**Reading a binder against O-acetylhomoserine aminocarboxypropyltransferase, one variant at a time**

The target is a bacterial O-acetylhomoserine aminocarboxypropyltransferase, or possibly one domain of it.

Target sequence: MPKGQGAILTFGLKGGVEAGKKLIHSVELFSHLANVGDSKSLIIHPASTTHQQLTEEDQLAAGVTPGMIRLSIGTEAIEDILEDLGQAIGKSQE

Starting binder sequence: PNEREERIMRRFLKKLDRLARKFKGSRRLRRIPRSIAYIVEAVEEPIEGFRVAAIFVKAIVRNLDFSEEEEEALEEFLEEIEELEEELEEELEQ

In silico complex, binder last:
């Protein structure tokens, strides 16, 4: 049960690795760093970060798709989180 | 894309447009449907997109002050999303 942490979400972004990279580089509110017990929203694109060294085939075997995004929602104002995610997703699809 | 998923997506976008029209007079709330649309349209699997949207709508309802009328519209929209998600789940079990 989350206490002081928001939902942890995973979804596949259209546009593969490049869209995922663009998404995480376009967010302004989200942190790319994991923080223990903190209030910050986090966003990670495993294929271009934690799993960057693996081939696409090995990434898939590990359960990492090219567009996979993992995020957790912190305690920031929810409308700001949503707006930041929406604008970054919009840029990722240009 | 199969015909049923396309119909479900069209129904989702129609409901989102209705919500947007109800909120167009609210500077804060009118941004919500736009951001949700960006998210859902950019996610590879519609069911994942609907799930993400539902989580954000639940968080919004719990964390923001709304008029009774606005809150009812958001909760109705949430129920509609969950119905569409359930329809997609039933199709995928085929």
């Amino acid at each position: 049960m989350p206490k002081g942490q928001g939902a942890i979400l995973t979804f596949g972004l259209k546009g593969g690795v490049e869209a995922g990279k663009k998404l995480i580089h376009s967010v302004e509110l989200f942190s790319h760093l994991a923080n223990v017990g903190d209030s910050k929203s986090l966003i990670i694109h495993p294929a271009s970060t934690t799993h960057q060294q693996l081939t696409e085939e090995d990434q898939l075997a590990a359960g990492v798709t090219p567009g996979m995004i993992r995020l957790s929602i912190g305690t920031e104002a929810i409308e700001d989180i949503l707006e930041d995610l929406g604008q970054a997703i919009g840029k990722s699809q240009e | 894309p199969n015909e049923r998923e396309e119909r479900i997506m069209r129904r989702f976008l129609k409901k989102l447009d209705r919500l947007a029209r109800k909120f167009k007079g609210s500077r804060r709330l009118r941004r919500i449907p736009r951001s949700i649309a960006y998210i859902v349209e950019a996610v590879e699997e519609p069911i994942e997109g609907f799930r993400v949207a539902a989580i954000f709508v639940k968080a919004i309802v719990r964390n923001l002050d709304f008029s009774e009328e606005e809150e009812e519209a958001l909760e109705e929209f949430l129920e509609e999303i969950e119905e569409l998600e359930e329809e997609l789940e039933e199709e995928l079990e085929q």

Every structure, contact and verdict on binding below is computed; none has been measured in the lab.

1. The starting design serves as the reference until some variant is predicted to beat it. I need a binder at least as good. Does the variant with E41N and L64W clear that bar? In the reference, E41 sits in the binder's second helix, where its backbone hydrogen-bonds to the target's K14. L64, in a loop after the third helix, lies against I78 and E79 on a target helix. No, it is predicted to fall short, and the reference stays. N41 keeps the backbone bond and W64 still covers I78 and E79, but nearby E44 loses its contact with G12 and A59 its contact with I78. Tryptophan's bulk may disturb these neighbors, though the pairing with E41N leaves that unproven.

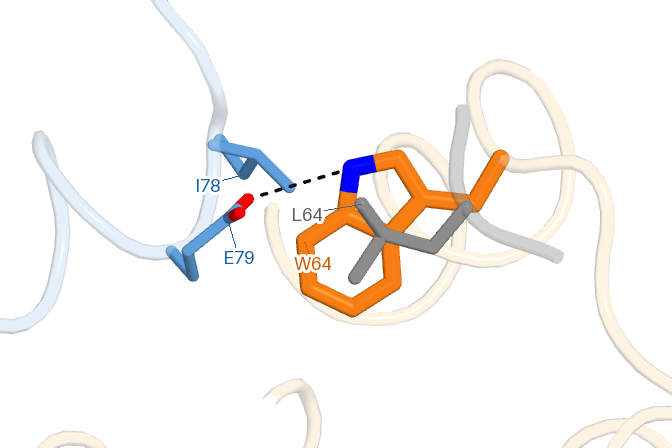
L64W beside the target's I78 and E79, with the old side chain in gray, the new one in orange and the target's residues in blue. Each close-up shows one of several predicted models, with close polar atoms joined by dashes; some don't hold up in repeat predictions, and the text doesn't count them.

2. Suppose I39R and A42S were introduced into the binder together. What would happen to its binding? Both positions are in the second helix. I39 nestles against the target's L85 and I89, while A42 shares a backbone-to-backbone hydrogen bond with K14 and touches Q93. Binding would probably weaken, and by a large margin, so the reference is unchanged. The model finds no reliable placement for either new residue. A likely reason is that arginine brings a positive charge to a spot lined by leucine and isoleucine; what serine contributes can't be separated out.

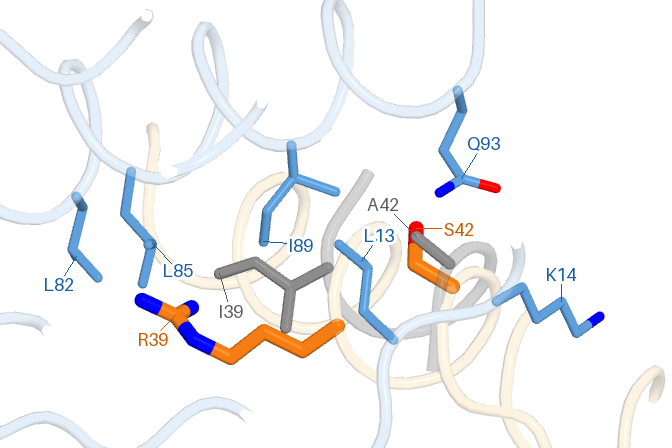
I39R and A42S near the target's L85, I89, K14 and Q93.

3. Evaluate the effect of R31Q plus I32V on the affinity of the binder for the target. R31, in the second helix, forms a salt bridge with the target's E83, and its neighbor I32 rests on L82. The computed answer is no discernible effect, and the reference carries on as before. Q31 has only a marginal contact with E83, while V32 still rests on L82. Glutamine carries no charge, so the salt bridge is gone; that this costs so little suggests it isn't essential, unless I32V is quietly compensating.

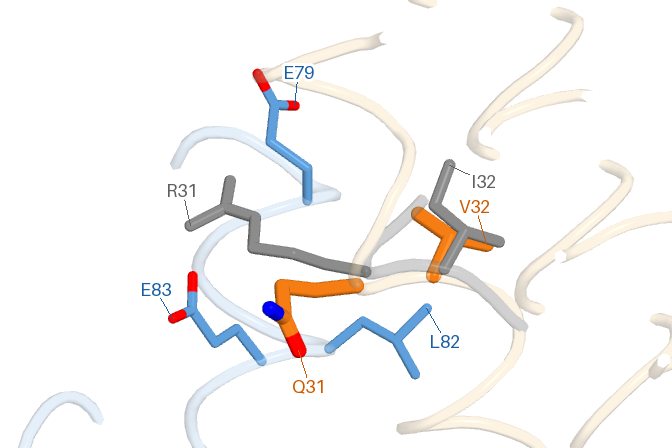
R31Q and I32V facing the target's E83, L82 and E79.

4. Does a variant with E41D and L64F do at least as well as the reference? These are the positions from the first trial: E41 bonds through its backbone to K14, and L64 covers I78 and E79. No, it is expected to fall far short, and the reference holds. D41 keeps the backbone bond, but F64 touches I78 and no longer E79. Around them, R31 loses its salt bridge with E83, E44 its contact with G12 and A59 its contact with I78. Both aromatic residues tried at 64 come with predicted losses, so a bulky ring may suit this edge poorly, but position 41 changed each time too.

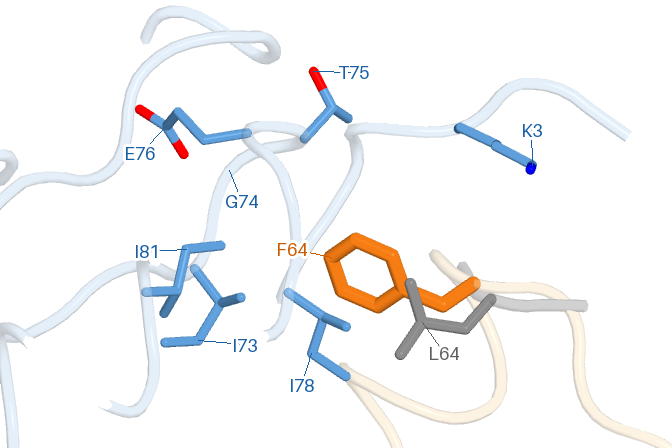
L64F near the target's I78, I81 and I73, with the old binder laid onto the new pose.

5. Suppose the second helix carried I39V and A42L. What would become of binding? As before, I39 fills the space beside L85 and I89, and A42 pairs its backbone with K14 while touching Q93. It would probably weaken a great deal, so neither mutation is kept. Again the model can't place either residue with confidence. Valine is as greasy as isoleucine but smaller, so hydrophobic character alone may not be enough at 39. The larger leucine at 42 could equally be to blame.

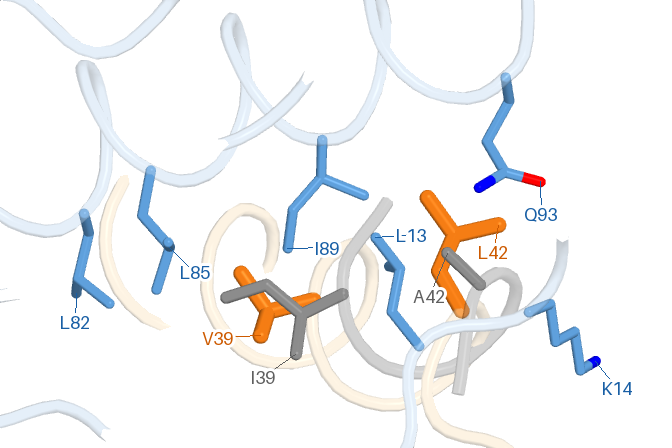
I39V and A42L near the target's L85, I89, K14 and Q93.

6. Evaluate what I39W and F56I together do to affinity. I39 has the same L85 and I89 contacts. F56, in the third helix, is buried among the target's I73, I78, I81, L82 and L85. Affinity is predicted to decrease sharply, and the reference stands. Neither residue has a dependable modelled position. This variant puts a large aromatic where isoleucine was and removes one from a broad hydrophobic pocket; either size mismatch could plausibly hurt, and the trial can't say which matters more.

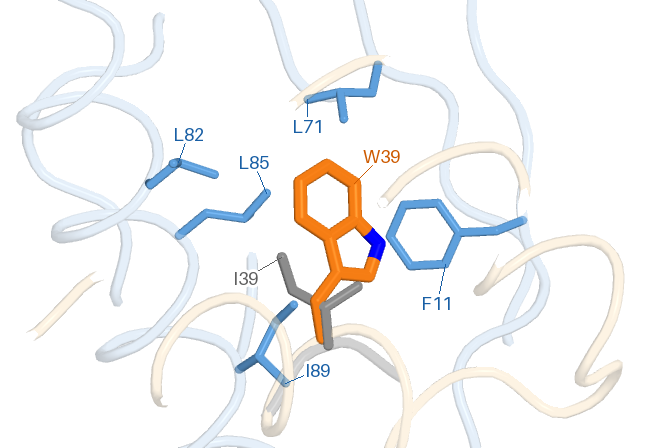
I39W near the target's L82, L85, I89 and F11.

7. Would I39F and E44Y give a binder as good as the reference? I39 lies against L85 and I89. E44, in the loop between the second and third helices, shares a backbone-to-backbone hydrogen bond with G12 and also touches G12 and K14. No, the variant is predicted to be much weaker, and the reference remains. F39 now meets F11 and I89 but leaves L85. Y44 keeps its backbone bond and its contact with K14. Elsewhere, S35 gains a hydrogen bond to the backbone of L82, and I60 reaches L82. The lost L85 contact may matter, but the contacts alone don't account for so large a drop.

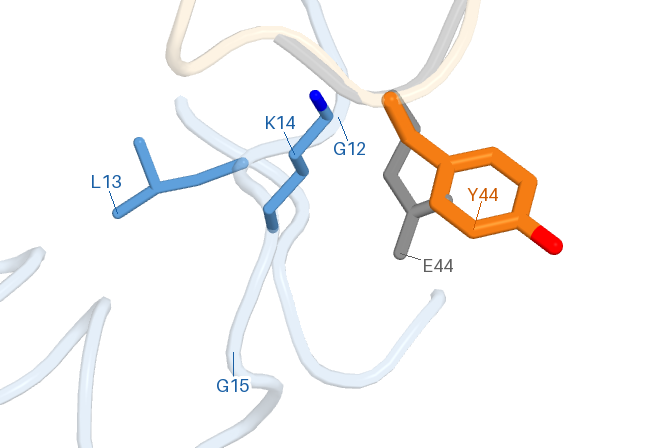
E44Y beside the target's G12, K14 and L13.

8. Suppose R51N and I55L were made in the third helix. How would binding respond? R51 has no steady contact with the target, while I55 sits against L9 on a target strand. Probably little change at all, according to the model, and the reference is retained. N51 is equally idle and L55 still meets L9. R31 does lose its contacts with E83, and E44 its contact with G12. Isoleucine and leucine are close in size and equally greasy, which fits the muted result.

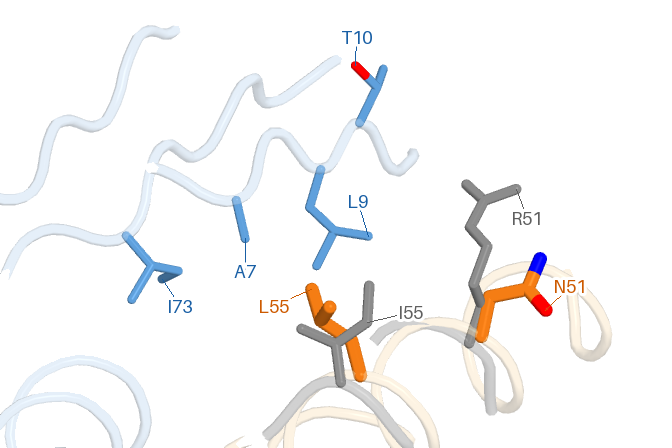
I55L and R51N near the target's L9, A7 and I73.

9. Evaluate the effect of Y38F and I60K on affinity. Y38, in the second helix, touches the target's G86. I60, in the third, rests on I78. A decrease is predicted, a plain one, so both mutations are dropped. F38 actually touches more, reaching I89 and G90 as well as G86, and K60 still lies against I78. R28 picks up a salt bridge with E79, while R31 loses its own with E83 and A59 leaves I78. One plausible cost is lysine's charge set against a greasy isoleucine, though Y38F may share the blame.

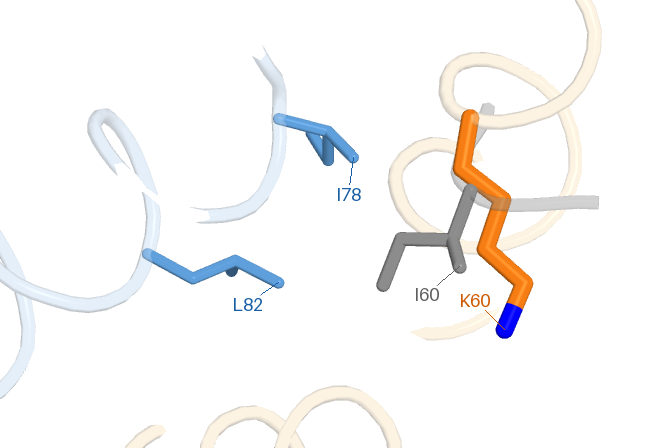
I60K beside the target's I78 and L82.

10. Does the variant with V43I and I60L match the reference or better? V43 is in the loop after the second helix, against the target's F11, and I60 rests on I78. Yes, it is predicted to surpass it, and it becomes the new reference with both mutations carried forward. I43 still meets F11, and L60 now touches L82 as well as I78, although I32 gives up its own contact with L82. Both changes keep the surface hydrophobic, which suits these target residues; the gain belongs to the pair, not to either one.

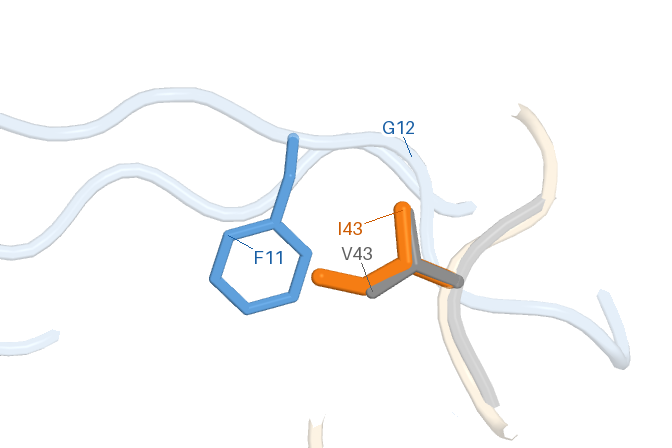
V43I against the target's F11, with G12 nearby.

11. Suppose the new reference took on A42L and I43T. What would happen? A42 still shares its backbone bond with K14 and touches Q93, and I43 lies on F11. Binding would probably weaken severely, so A42 and I43 stay. Yet L42 keeps the backbone bond and adds I89 to its contacts, T43 still touches F11, and I32 and Y38 both gain contacts. Only I39 loses one, with I89. The contact list doesn't explain the fall; threonine's polar group beside F11 is one possible factor.

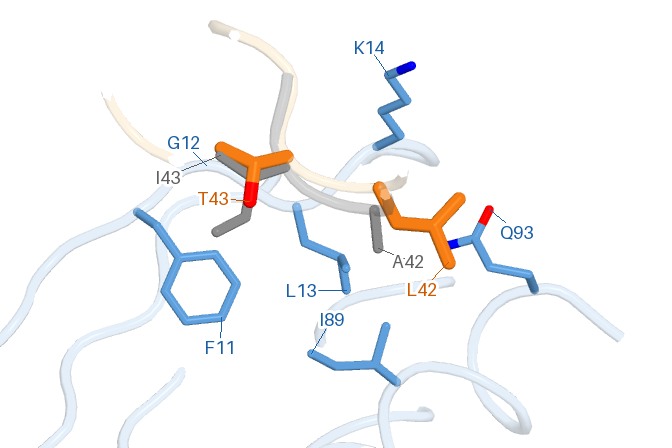
A42L and I43T near the target's F11, K14, I89 and Q93.

12. Evaluate R28W together with R34L, both in the second helix. In the reference R28 has only a fleeting contact with the target's E79, and R34 has no lasting contact at all. Affinity is predicted to decrease by a large margin, leaving the reference as it was. W28 sits more firmly against E79, and L34 remains out of contact, so touching more doesn't mean binding better here. The variant does shed two positive charges, one of them close to an acidic residue, which may be part of the cost.

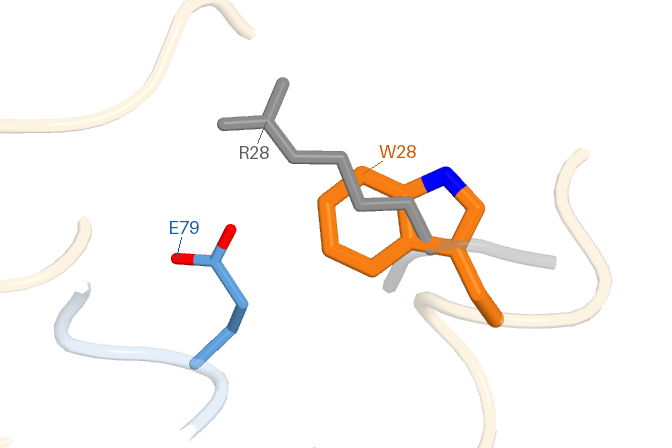
R28W beside the target's E79.

13. Can a variant with I43T and E48M keep up with the reference? I43 lies on F11. E48, early in the third helix, also touches F11, and its side chain hydrogen-bonds to the backbone of G12. No, it is predicted to fall far behind, and the reference holds. T43 still meets F11, but M48 has only a faint contact with T10 and the bond to G12 is gone. Methionine's nonpolar side chain is a poor substitute for glutamate's in that role, a likely contributor alongside I43T.

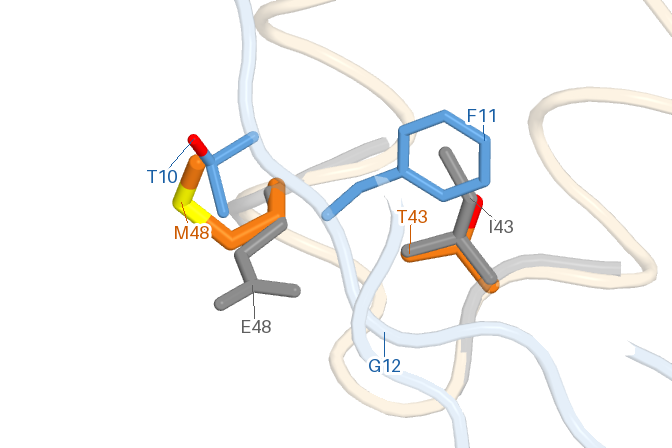
I43T and E48M near the target's F11, G12 and T10.

14. Suppose I55F and R62Q were introduced, both in the third helix. What would follow? I55 touches L9, and R62 has no steady partner on the target. Binding would likely improve, and this variant becomes the reference, carrying both mutations forward. F55 spreads across G4, A7, L9 and I73, while Q62 settles against K3. I32 and I36 now meet L82, though L60 loses that contact and L64 leaves I78. The larger aromatic ring probably covers more of the target's hydrophobic surface than isoleucine did, but R62Q may have helped.

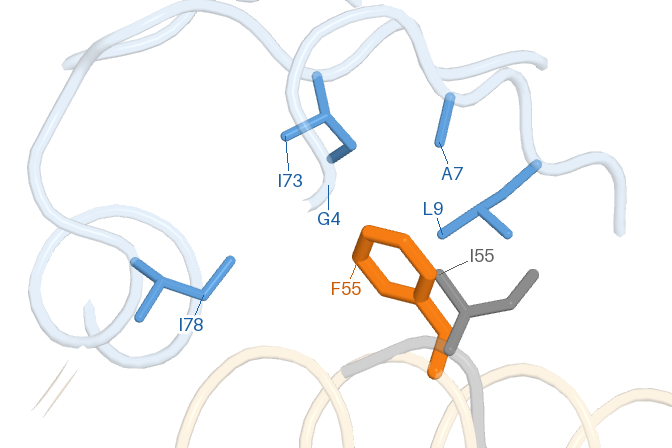
I55F against the target's G4, A7, L9 and I73.

15. Evaluate the effect of I43H with A59W on affinity. I43 continues to cover F11, and A59, a small residue in the third helix, lies close to I78. A steep decrease is predicted, and the reference is unchanged. The model can't settle either new side chain at the interface. Tryptophan is far larger than alanine, so crowding near I78 is a reasonable suspicion, with polar histidine at 43 a second one.

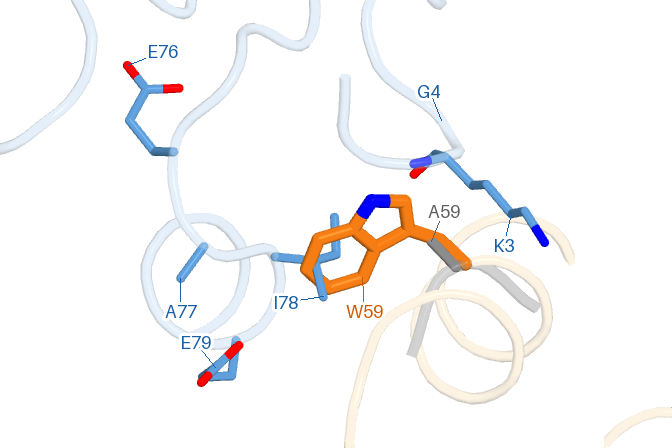
A59W near the target's I78, E79 and K3, with the variant laid onto the earlier design's pose.

16. Is the variant with S35A and N63R at least the reference's equal? S35, in the second helix, touches L82. N63, near the end of the third, lies against K3 and hydrogen-bonds through its side chain to K3's backbone. No, it is predicted to come up short, and the reference stays. A35 still touches L82, but R63 abandons K3, bonding instead to the backbone of G74 and resting on I78. Arginine and lysine are both positively charged, so repulsion may explain the move. Several neighboring contacts shift too, some gained and some lost.

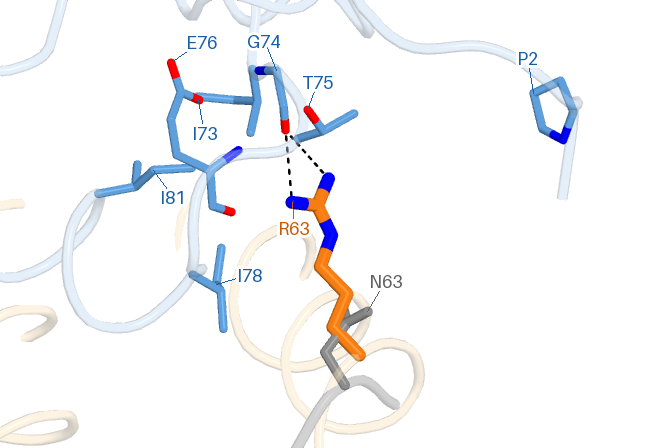
N63R near the target's G74, I78 and I73.

17. Suppose R31K and E44T were added. Would binding change? R31 holds a salt bridge with E83, and E44 has its backbone bond to G12 plus contacts with G12 and K14. Probably little change at all, on the computed evidence, so the reference is kept. K31 preserves the salt bridge, as expected from its matching charge. T44 keeps the backbone bond and adds a side-chain hydrogen bond to G12's backbone, while its contact with K14 disappears.

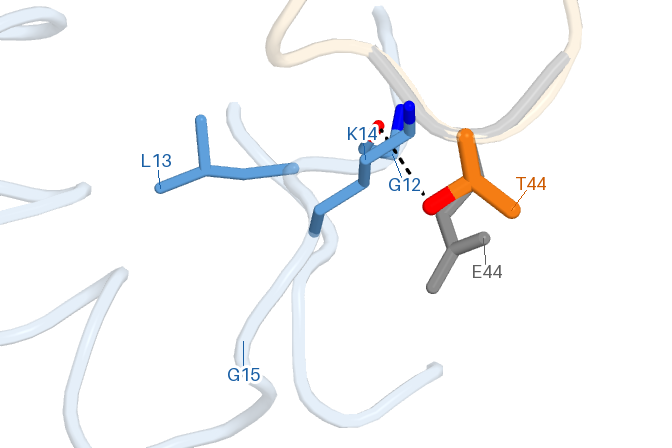
E44T beside the target's G12, K14 and L13.

The best design overall is therefore the reference set in trial 14: the starting binder with V43I, I55F, I60L and R62Q. It is predicted to bind far better than the start.

Final binder sequence: PNEREERIMRRFLKKLDRLARKFKGSRRLRRIPRSIAYIVEAIEEPIEGFRVAAFFVKALVQNLDFSEEEEEALEEFLEEIEELEEELEEELEQ

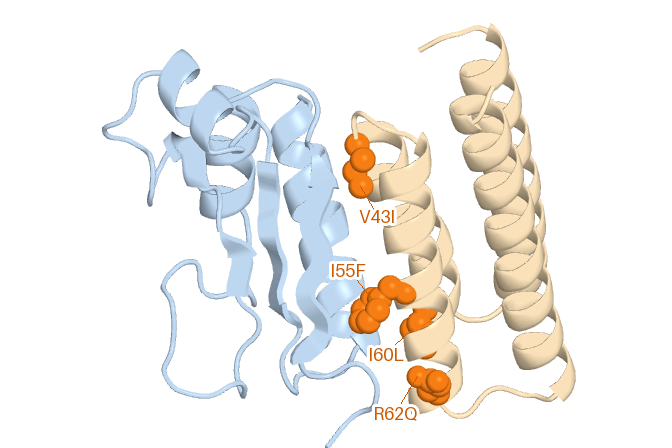
The whole final complex, with the target in pale blue, the binder in pale orange and the side chains that differ from the start shown as orange spheres.

What does this target want from a binder? Above all, the predictions favor a well-fitted hydrophobic face. Position 39 looks strict: isoleucine sits beside L85 and I89, and arginine, valine, tryptophan and phenylalanine all appear in much weaker variants, though always with a partner mutation. F56 fills the pocket around I78, I81, L82 and L85, and its one replacement, by isoleucine, came in a poor variant. At 55, phenylalanine looks better than isoleucine or leucine for covering G4, A7, L9 and I73. Position 60 favors leucine over lysine, and position 43 favors isoleucine facing F11, with threonine and histidine best avoided.

Small residues seem to belong at 42 and 59, where larger ones accompany steep predicted losses, though serine at 42 fared no better. Leucine remains the safest choice at 64, since both aromatics tried there did worse.

Polar side chains earn their place where they meet the target's backbone: keep E48 for G12 and N63 for K3. Position 31 is more forgiving, as glutamine and lysine both pass with little change, and threonine is tolerated at 44. Be wary of replacing R28 with tryptophan. Most of these lessons come from paired mutations, so they are leads to test singly, not settled rules.